Mutating a nanobody against a STAS-like protein

The target is the STAS-like domain-containing protein from Marinobacter.

Target sequence: MNTEKYTINGCSLASRSAAVSEREKLASAISRGSVIIYDLSSVVSVSSSYADELFGVLVMQFGLDKVLDSLKVVGANKGVLRVIAEAMKERTTVNAA

Starting nanobody sequence: QVQLQESGGGLVQPGGSLRLSCTASESIDDSITMGWYRQISGKERELVARIEMRGPIADYSDSVKGRFTITRDNTKNTVYLQMNSLKRGDTAVYYCNAFIIGEDDLRQIWGQGTQVTVSS

Modelled complex:
Amino acid sequence: MNTEKYTINGCSLASRSAAVSEREKLASAISRGSVIIYDLSSVVSVSSSYADELFGVLVMQFGLDKVLDSLKVVGANKGVLRVIAEAMKERTTVNAA
Amino acid sequence: QVQLQESGGGLVQPGGSLRLSCTASESIDDSITMGWYRQISGKERELVARIEMRGPIADYSDSVKGRFTITRDNTKNTVYLQMNSLKRGDTAVYYCNAFIIGEDDLRQIWGQGTQVTVSS
Repeated sequence: MNTEKYTINGCSLASRSAAVSEREKLASAISRGSVIIYDLSSVVSVSSSYADELFGVLVMQFGLDKVLDSLKVVGANKGVLRVIAEAMKERTTVNAA
Repeated sequence: QVQLQESGGGLVQPGGSLRLSCTASESIDDSITMGWYRQISGKERELVARIEMRGPIADYSDSVKGRFTITRDNTKNTVYLQMNSLKRGDTAVYYCNAFIIGEDDLRQIWGQGTQVTVSS
């Protein structure tokens, strides 16, 4: 197991292409079994579309449990955390086998 | 830390009803969803029902739709699962779950589980 730290330096996160780039980094780290410390301390706001593309799609790909165990968001304000949590909720499936 | 306390499980005949309760130790206003999972012996834990804590939406697995109803009372920090027309296949340990914004993270919180047994 390895711990990797990533920092977002933007304050207003809204670009889908930037979200895709970040997601690919995080997905690669999760796939190799790393625990990620993801520092969002500079972030003031996140659009719903950015949160979905980054965090929502990770949940769709790996499941909520794996994402929460592997990706530790730090430094985020409550408003940002709520937008992220809503995106994660929207991708959590109800219909199990 | 938020803790979840379940109650209401037990033994019931097929066709019977039970009502499960899950009370949170603190305000659930920071909860995104609360709900119920179940673990049927020999199987993985599966989502049964989920309710949004800040909206009107409740979701159900296909296997319980029309028979189970989830409701909430935010003033009592409690969610309920009304289980009607119970079948032997509903026999499982039922776990309360909350998806919450913690002090500095996002997390899931689990109750200890309550046994529901449907047997004739």

Every structure and binding outcome here is a computed prediction, not a measurement.

1. Problem: Our first template is the starting nanobody, numbered sequentially along its chain. Its Phe99 rests against target Leu64, Leu68, Ala85 and Met88, and its Ile101 against target Leu81, Arg82 and Ala85. Should we expect phenylalanine 99 to leucine and isoleucine 101 to tryptophan to leave binding intact, or change it? Solution: Change it, and the prediction is far worse. No reliable pose emerges. Leucine may underfill this largely nonpolar helical surface, or tryptophan may crowd it.

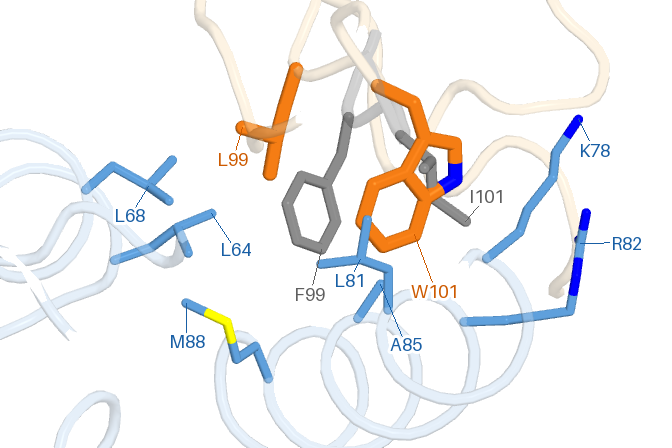
Phenylalanine 99 to leucine and isoleucine 101 to tryptophan near target Leu68, Leu81 and Ala85, with old side chains gray, new ones orange and target residues blue. Here and below, any dashes link polar atoms that lie close in one sampled model; the description keeps to bonds found in a majority of the models.

2. Problem: Binder Arg54 lies near the similarly charged target Arg82, while binder Asp59 grazes target Val94. Verdict on arginine 54 to histidine and aspartate 59 to asparagine, both in CDR2? Solution: Predicted beneficial, and this design becomes the template. His54 makes no lasting contact, and Asn59 settles against target Thr93. Relief of charge repulsion plausibly helps, though neither mutation is tested alone.

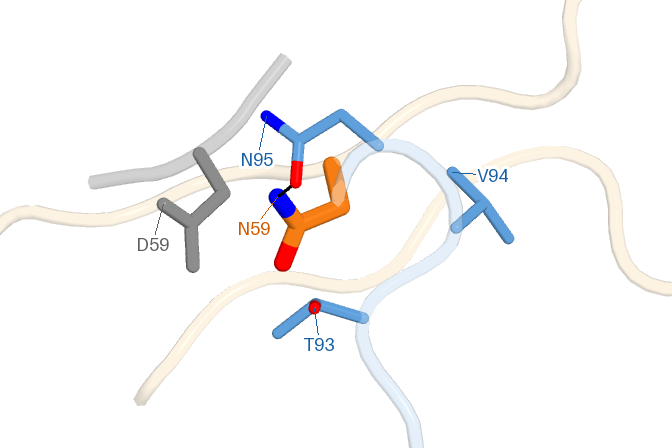
Aspartate 59 to asparagine beside target Thr93, Val94 and Asn95.

3. Problem: Binder Asn59 touches target Thr93, and Asp104 in CDR3 hydrogen-bonds, backbone to backbone, with target Gly75 and Ala76. Is binding better after asparagine 59 to aspartate and aspartate 104 to tyrosine, or not? Solution: Not; it is predicted to be worse. Asp59 still meets Thr93, but Tyr104 loses the Ala76 bond. The bulky ring may disturb backbone pairing, or the restored charge at 59 may be unwelcome.

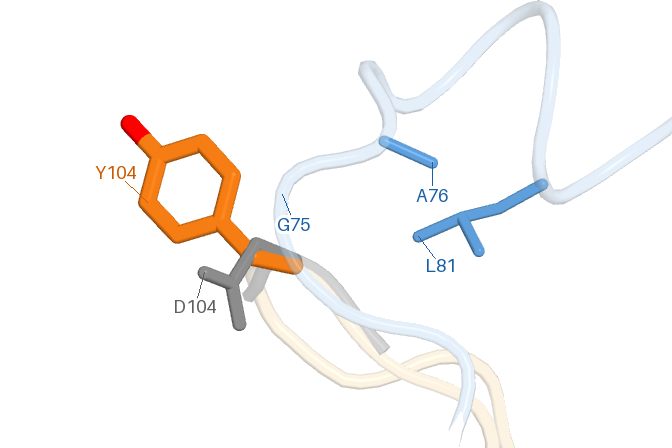
Aspartate 104 to tyrosine near target Gly75, Ala76 and Leu81.

4. Problem: Met34 in CDR1 has no stable target contact, while binder Asp104 pairs with the target loop at Gly75 and Ala76. Is methionine 34 to valine with aspartate 104 to threonine harmful or helpful? Solution: Helpful, by prediction, so both mutations enter the template. Thr104 keeps the pairing, binder Arg50 gains contact with target Thr92, and binder Gln108 packs against target Asp65 and bonds to its backbone. A subtle resettling may be responsible, since the mutated residues' own contacts are unchanged.

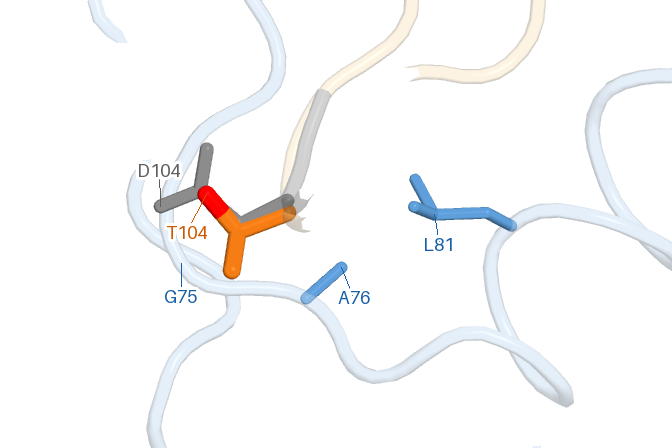
Aspartate 104 to threonine near target Gly75, Ala76 and Leu81.

5. Problem: Binder Asp105 skims target Val73, Val74 and Leu81. Binder Gln108 lies against target Asp65 and Leu68, hydrogen-bonding to Asp69 and the Asp65 backbone. With aspartate 105 to serine and glutamine 108 to asparagine, would the nanobody lose grip? Solution: Yes, its modelled grip loosens greatly. Ser105 remains peripheral, and Asn108 meets target Leu64 and bonds to Asp65 but leaves Leu68 and Asp69. The shorter amide may lack the necessary reach.

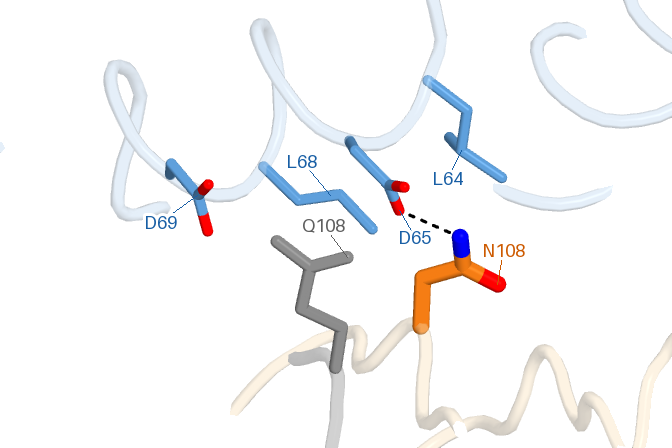
Glutamine 108 to asparagine among target Leu64, Asp65, Leu68 and Asp69.

6. Problem: Binder Gly55 has no steady partner, and binder Asn59 leans on target Thr93. If we mutate glycine 55 to threonine and asparagine 59 to aspartate, do we lose affinity? Solution: Yes, predicted affinity falls. Thr55 finds no partner either, and Asp59 shifts to target Val94. CDR2 may need glycine's flexibility or prefer a neutral residue at 59; the contacts do not decide.

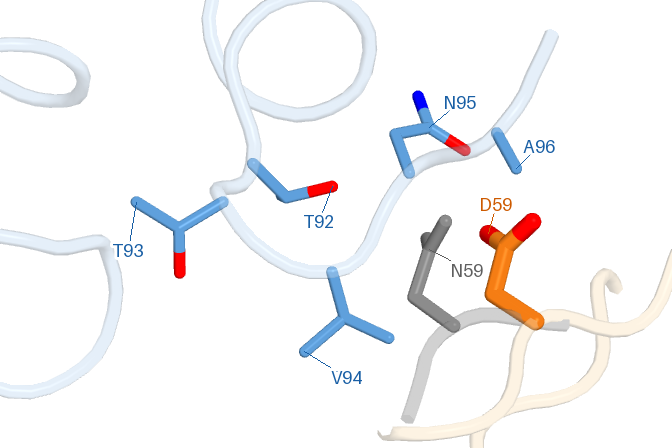
Asparagine 59 to aspartate beside target Thr93 and Val94.

7. Problem: In CDR3, Thr104 pairs with the target loop, Arg107 brushes target Leu68, and Gln108 engages target Asp65, Leu68 and Asp69. Should we expect threonine 104 to alanine, arginine 107 to leucine and glutamine 108 to alanine to leave binding intact, or change it? Solution: Change it, much for the worse in the prediction. Ala104 preserves the backbone bonds, but Leu107 has no stable contact and Ala108 only grazes Leu68. Losing glutamine's side chain seems the likeliest cost.

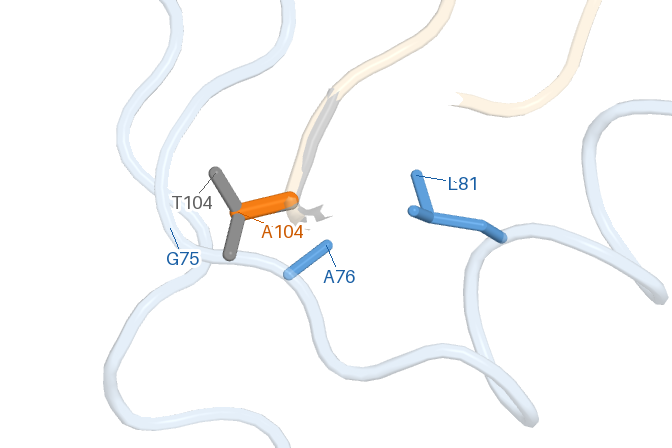
Threonine 104 to alanine near target Gly75, Ala76 and Leu81.

8. Problem: Binder Glu52 forms a salt bridge with target Lys89, binder Ile101 covers target Leu81, Arg82 and Ala85, and binder Thr104 holds the target loop. Verdict on glutamate 52 to glutamine, isoleucine 101 to glutamate and threonine 104 to valine? Solution: Predicted to be strongly detrimental, with no dependable pose. Burying a carboxylate against leucine and alanine is costly, which makes Glu101 a suspect, though an unproven one.

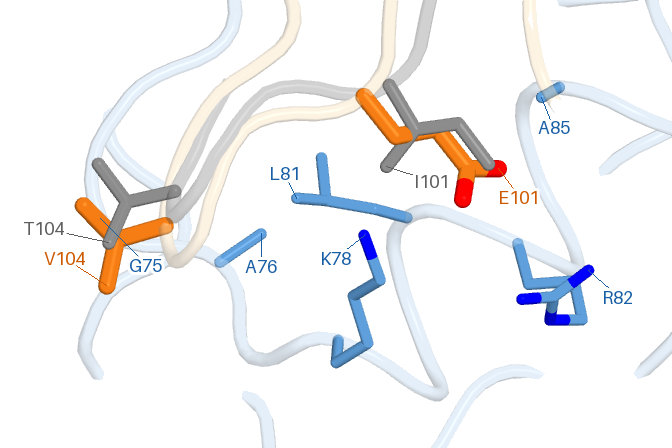
Threonine 104 to valine and isoleucine 101 to glutamate near target Gly75, Leu81 and Arg82.

9. Problem: Binder Glu52 pairs its charge with target Lys89, and binder Asn59 touches target Thr93. Is binding better after glutamate 52 to glutamine and asparagine 59 to glutamine, or not? Solution: Not; computed binding is worse. Gln52 stays against Lys89 but trades the salt bridge for a bond to its backbone, while Gln59 merely skims target Val94. Binder Gln108 also loses its hold on target Asp65. These small losses may add up.

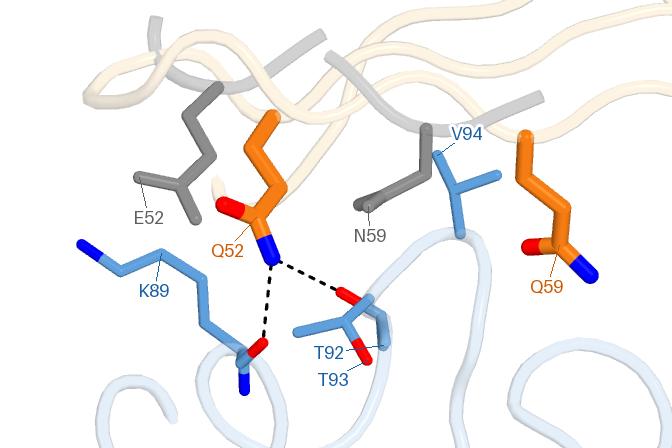
Glutamate 52 and asparagine 59, each to glutamine, near target Lys89, Thr93 and Val94.

10. Problem: Asp30 in CDR1 has no lasting contact, whereas binder Phe99 spans target Leu64, Leu68, Ala85 and Met88. Is aspartate 30 to glutamate with phenylalanine 99 to methionine harmful or helpful? Solution: Very harmful, as modelled. Glu30 gains salt bridges to target Lys78 and Arg82, but Met99 misses Met88, and binder Leu106 moves from target Leu81 and Ile84 to Leu68 and Met88. New charge pairs apparently cannot offset disturbed packing where the ring sat.

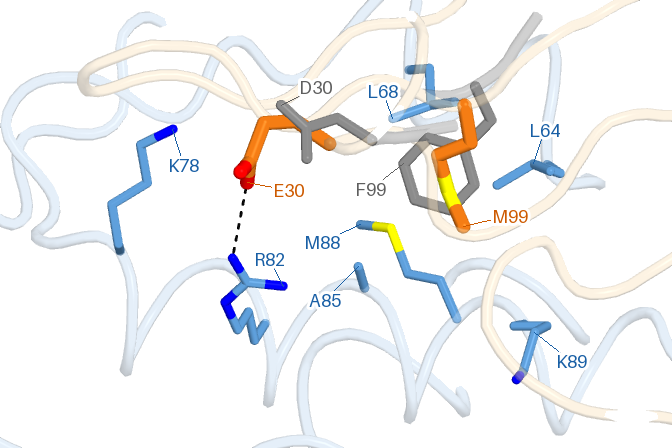
Phenylalanine 99 to methionine and aspartate 30 to glutamate near target Leu64, Lys78, Arg82 and Met88.

11. Problem: Binder Phe99 occupies that same nonpolar patch, and binder Thr104 bonds to target Gly75 and Ala76. With phenylalanine 99 to aspartate and threonine 104 to glutamine, would the nanobody lose grip? Solution: Yes, its predicted grip loosens sharply, and no trustworthy pose remains. A short, charged side chain is probably a poor substitute for a ring among leucines, although Gln104 may contribute.

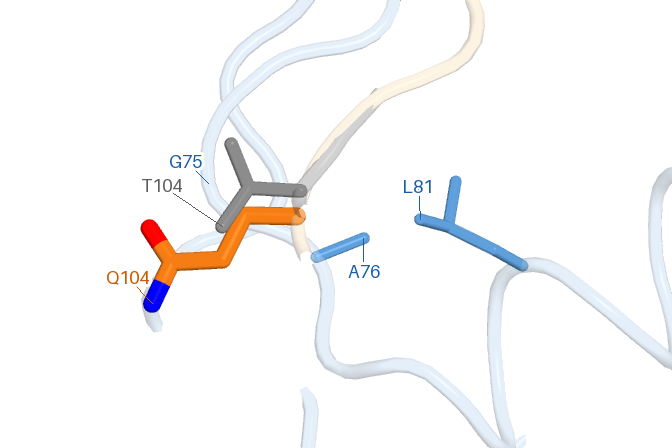
Threonine 104 to glutamine near target Gly75, Ala76 and Leu81.

12. Problem: In CDR2, Glu52 and Asn59 meet target Lys89 and Thr93, respectively. If we mutate glutamate 52 to alanine and asparagine 59 to glycine, do we lose affinity? Solution: Yes, computed affinity falls steeply. Ala52 only brushes target Thr92, Gly59 has no stable partner, and the pose shifts. Binder Arg50 leaves target Leu64 and Thr92, and binder Phe99 leaves target Ala85. Trimming both side chains may remove support that orients the nanobody.

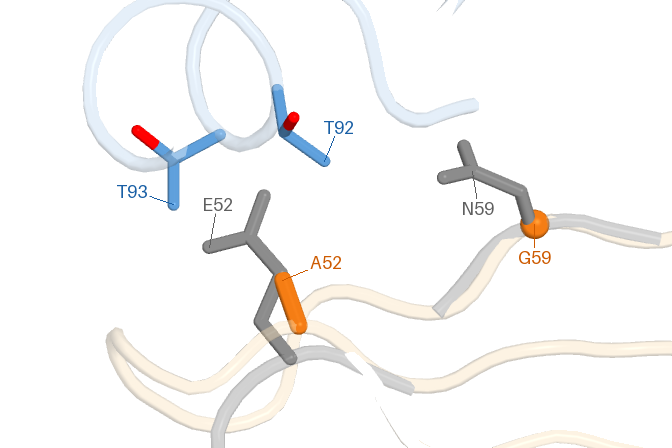
Asparagine 59 to glycine and glutamate 52 to alanine near target Thr92 and Thr93, with the old binder overlaid on the new pose.

13. Problem: Binder Ile101 sits on target Leu81, Arg82 and Ala85, and binder Leu106 on target Leu81 and Ile84. Should we expect isoleucine 101 to tryptophan and leucine 106 to phenylalanine to leave binding intact, or change it? Solution: Change it, with a large predicted loss and no convincing pose. Both designs containing Trp101 end this way, suggesting limited room there, though each carries another mutation.

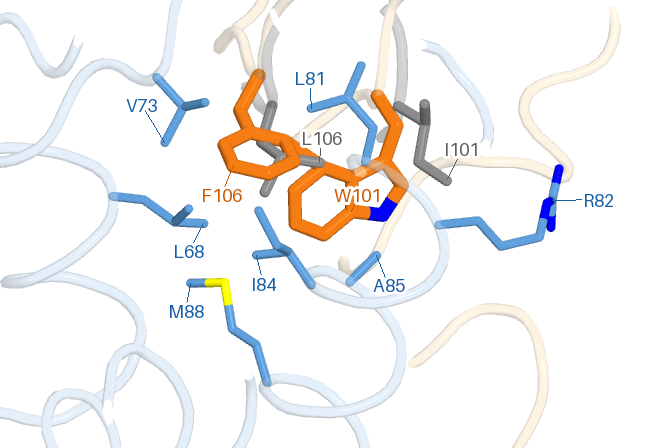
Leucine 106 to phenylalanine and isoleucine 101 to tryptophan near target Leu81, Ile84 and Ala85.

14. Problem: Binder Asn59 contacts target Thr93, and binder Gln108 reaches target Asp65, Leu68 and Asp69. Verdict on asparagine 59 to aspartate and glutamine 108 to asparagine? Solution: Highly detrimental, by prediction. Asp59 moves to target Val94. Asn108 bonds to Asp65 and keeps Leu68 but loses Asp69, and binder Gly102 loses its backbone bond to target Lys78. Both mutations appear in earlier setbacks, so either could be responsible.

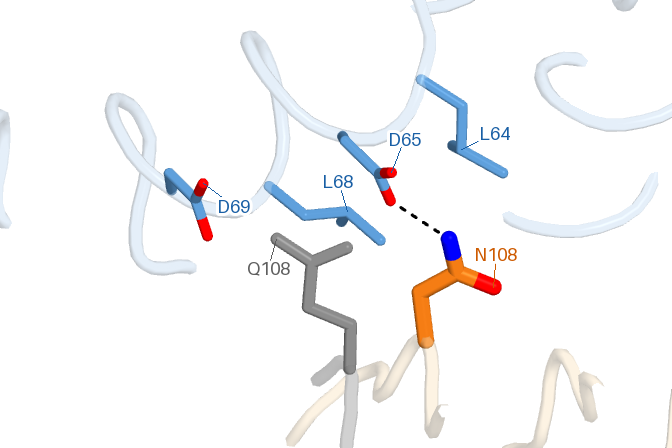
Glutamine 108 to asparagine among target Leu64, Asp65, Leu68 and Asp69.

15. Problem: Binder Thr104 hydrogen-bonds to target Gly75 and Ala76, and binder Gln108 to target Asp65 and Asp69. Is binding better after threonine 104 to glutamate and glutamine 108 to methionine, or not? Solution: Not; it is predicted to be far worse. Glu104 still touches Gly75, and Met108 rests on target Leu64 and Leu68, but those hydrogen bonds vanish. Packing alone seems insufficient to replace them here.

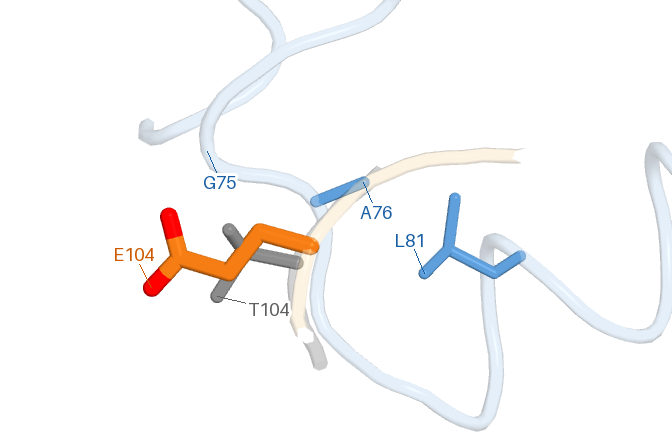
Threonine 104 to glutamate near target Gly75, Ala76 and Leu81.

16. Problem: Again binder Thr104 pairs with the target loop, and binder Gln108 with target Asp65 and Asp69. Is threonine 104 to glycine with glutamine 108 to arginine harmful or helpful? Solution: Harmful, as computed. Arg108 forms salt bridges with both aspartates, and Gly104 retains its backbone bonds. However, packing against target Gly75 disappears, as does the bond from binder Gly102 to target Lys78. A more flexible CDR3 may outweigh the matched charges.

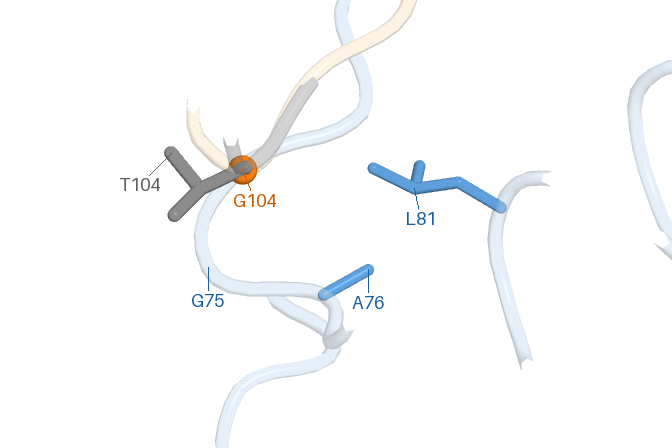
Threonine 104 to glycine near target Gly75, Ala76 and Leu81.

17. Problem: Binder Arg50 touches target Leu64 and Thr92, binder Leu106 meets target Leu81 and Ile84, and binder Gln108 bonds to the target aspartates. With arginine 50 to tyrosine, leucine 106 to tryptophan and glutamine 108 to methionine, would the nanobody lose grip? Solution: Yes, its modelled grip loosens. Tyr50 meets target Thr92 and Val94, and Trp106 spreads over target Phe55, Leu68, Leu71, Val73, Ile84 and Met88. Yet Met108 makes no hydrogen bonds, and binder Ile101 leaves target Ala85. The broader packing may come at the expense of the existing fit.

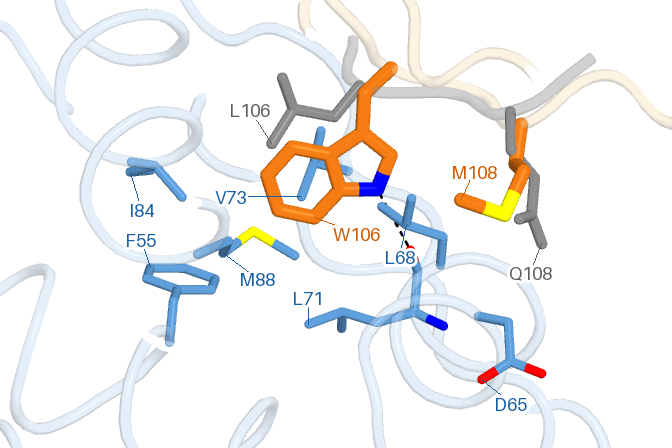
Leucine 106 to tryptophan and glutamine 108 to methionine near target Phe55, Asp65, Leu68 and Ile84.

18. Problem: In CDR1, Ile32 rests on target Ala85 and Lys89, and Thr33 grazes target Leu64 and Lys89. Binder Glu52 forms its salt bridge with that lysine. If we mutate isoleucine 32 to valine, threonine 33 to isoleucine and glutamate 52 to glutamine, do we lose affinity? Solution: No, we gain predicted affinity, and this becomes the template. All three new residues lie against Lys89, and Ile33 also reaches target Thr92. Binder Asp30 forms a salt bridge with target Lys78, while target Asp65 gains a salt bridge with binder Arg50 and a hydrogen bond with binder Tyr37. Together these gains may outweigh the lost Lys89 charge pair and the bonds lost by binder Gly102 and Gln108.

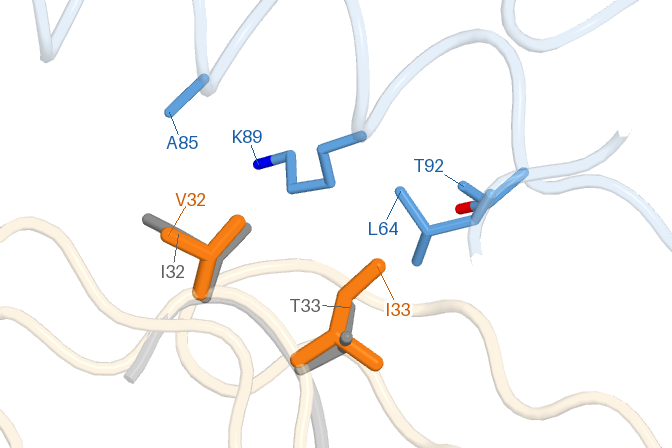
Threonine 33 to isoleucine and isoleucine 32 to valine near target Ala85, Lys89 and Thr92.

Design 18 is the best overall and is predicted to bind far better than the start, with a confidently modelled interface. It carries Val32, Ile33, Val34, Gln52, His54, Asn59 and Thr104 from designs 2, 4 and 18.

Final sequence: QVQLQESGGGLVQPGGSLRLSCTASESIDDSVIVGWYRQISGKERELVARIQMHGPIANYSDSVKGRFTITRDNTKNTVYLQMNSLKRGDTAVYYCNAFIIGETDLRQIWGQGTQVTVSS

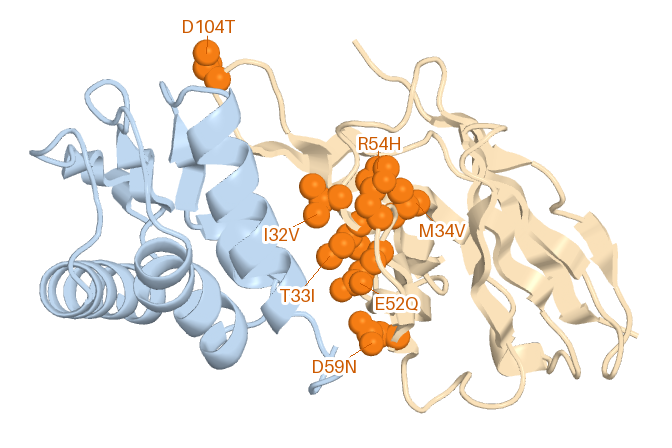
The final complex, with the target pale blue, the binder pale orange and side chains that differ from the start as orange spheres.

What does this target want from a binder? The predictions favor a hydrophobic CDR3 fitted to its helices: Phe99 over target Leu64, Leu68, Ala85 and Met88, with medium-sized aliphatic Ile101 and Leu106 around target Leu81. They favor threonine at 104, its backbone paired with target Gly75 and Ala76, and glutamine at 108 beside target Leu68. Around that core they favor packing against target Lys89 from positions 32, 33 and 52, complementary partners for target Asp65 and Lys78, asparagine at 59, and no arginine at 54 facing target Arg82.

Although the mutations always come in combination, the predictions argue against replacing the ring at 99, adding bulk or charge at 101, shortening 108, or stripping 52 and 59 together. Extra salt bridges or larger side chains do not appear to pay when CDR3 loses its fit.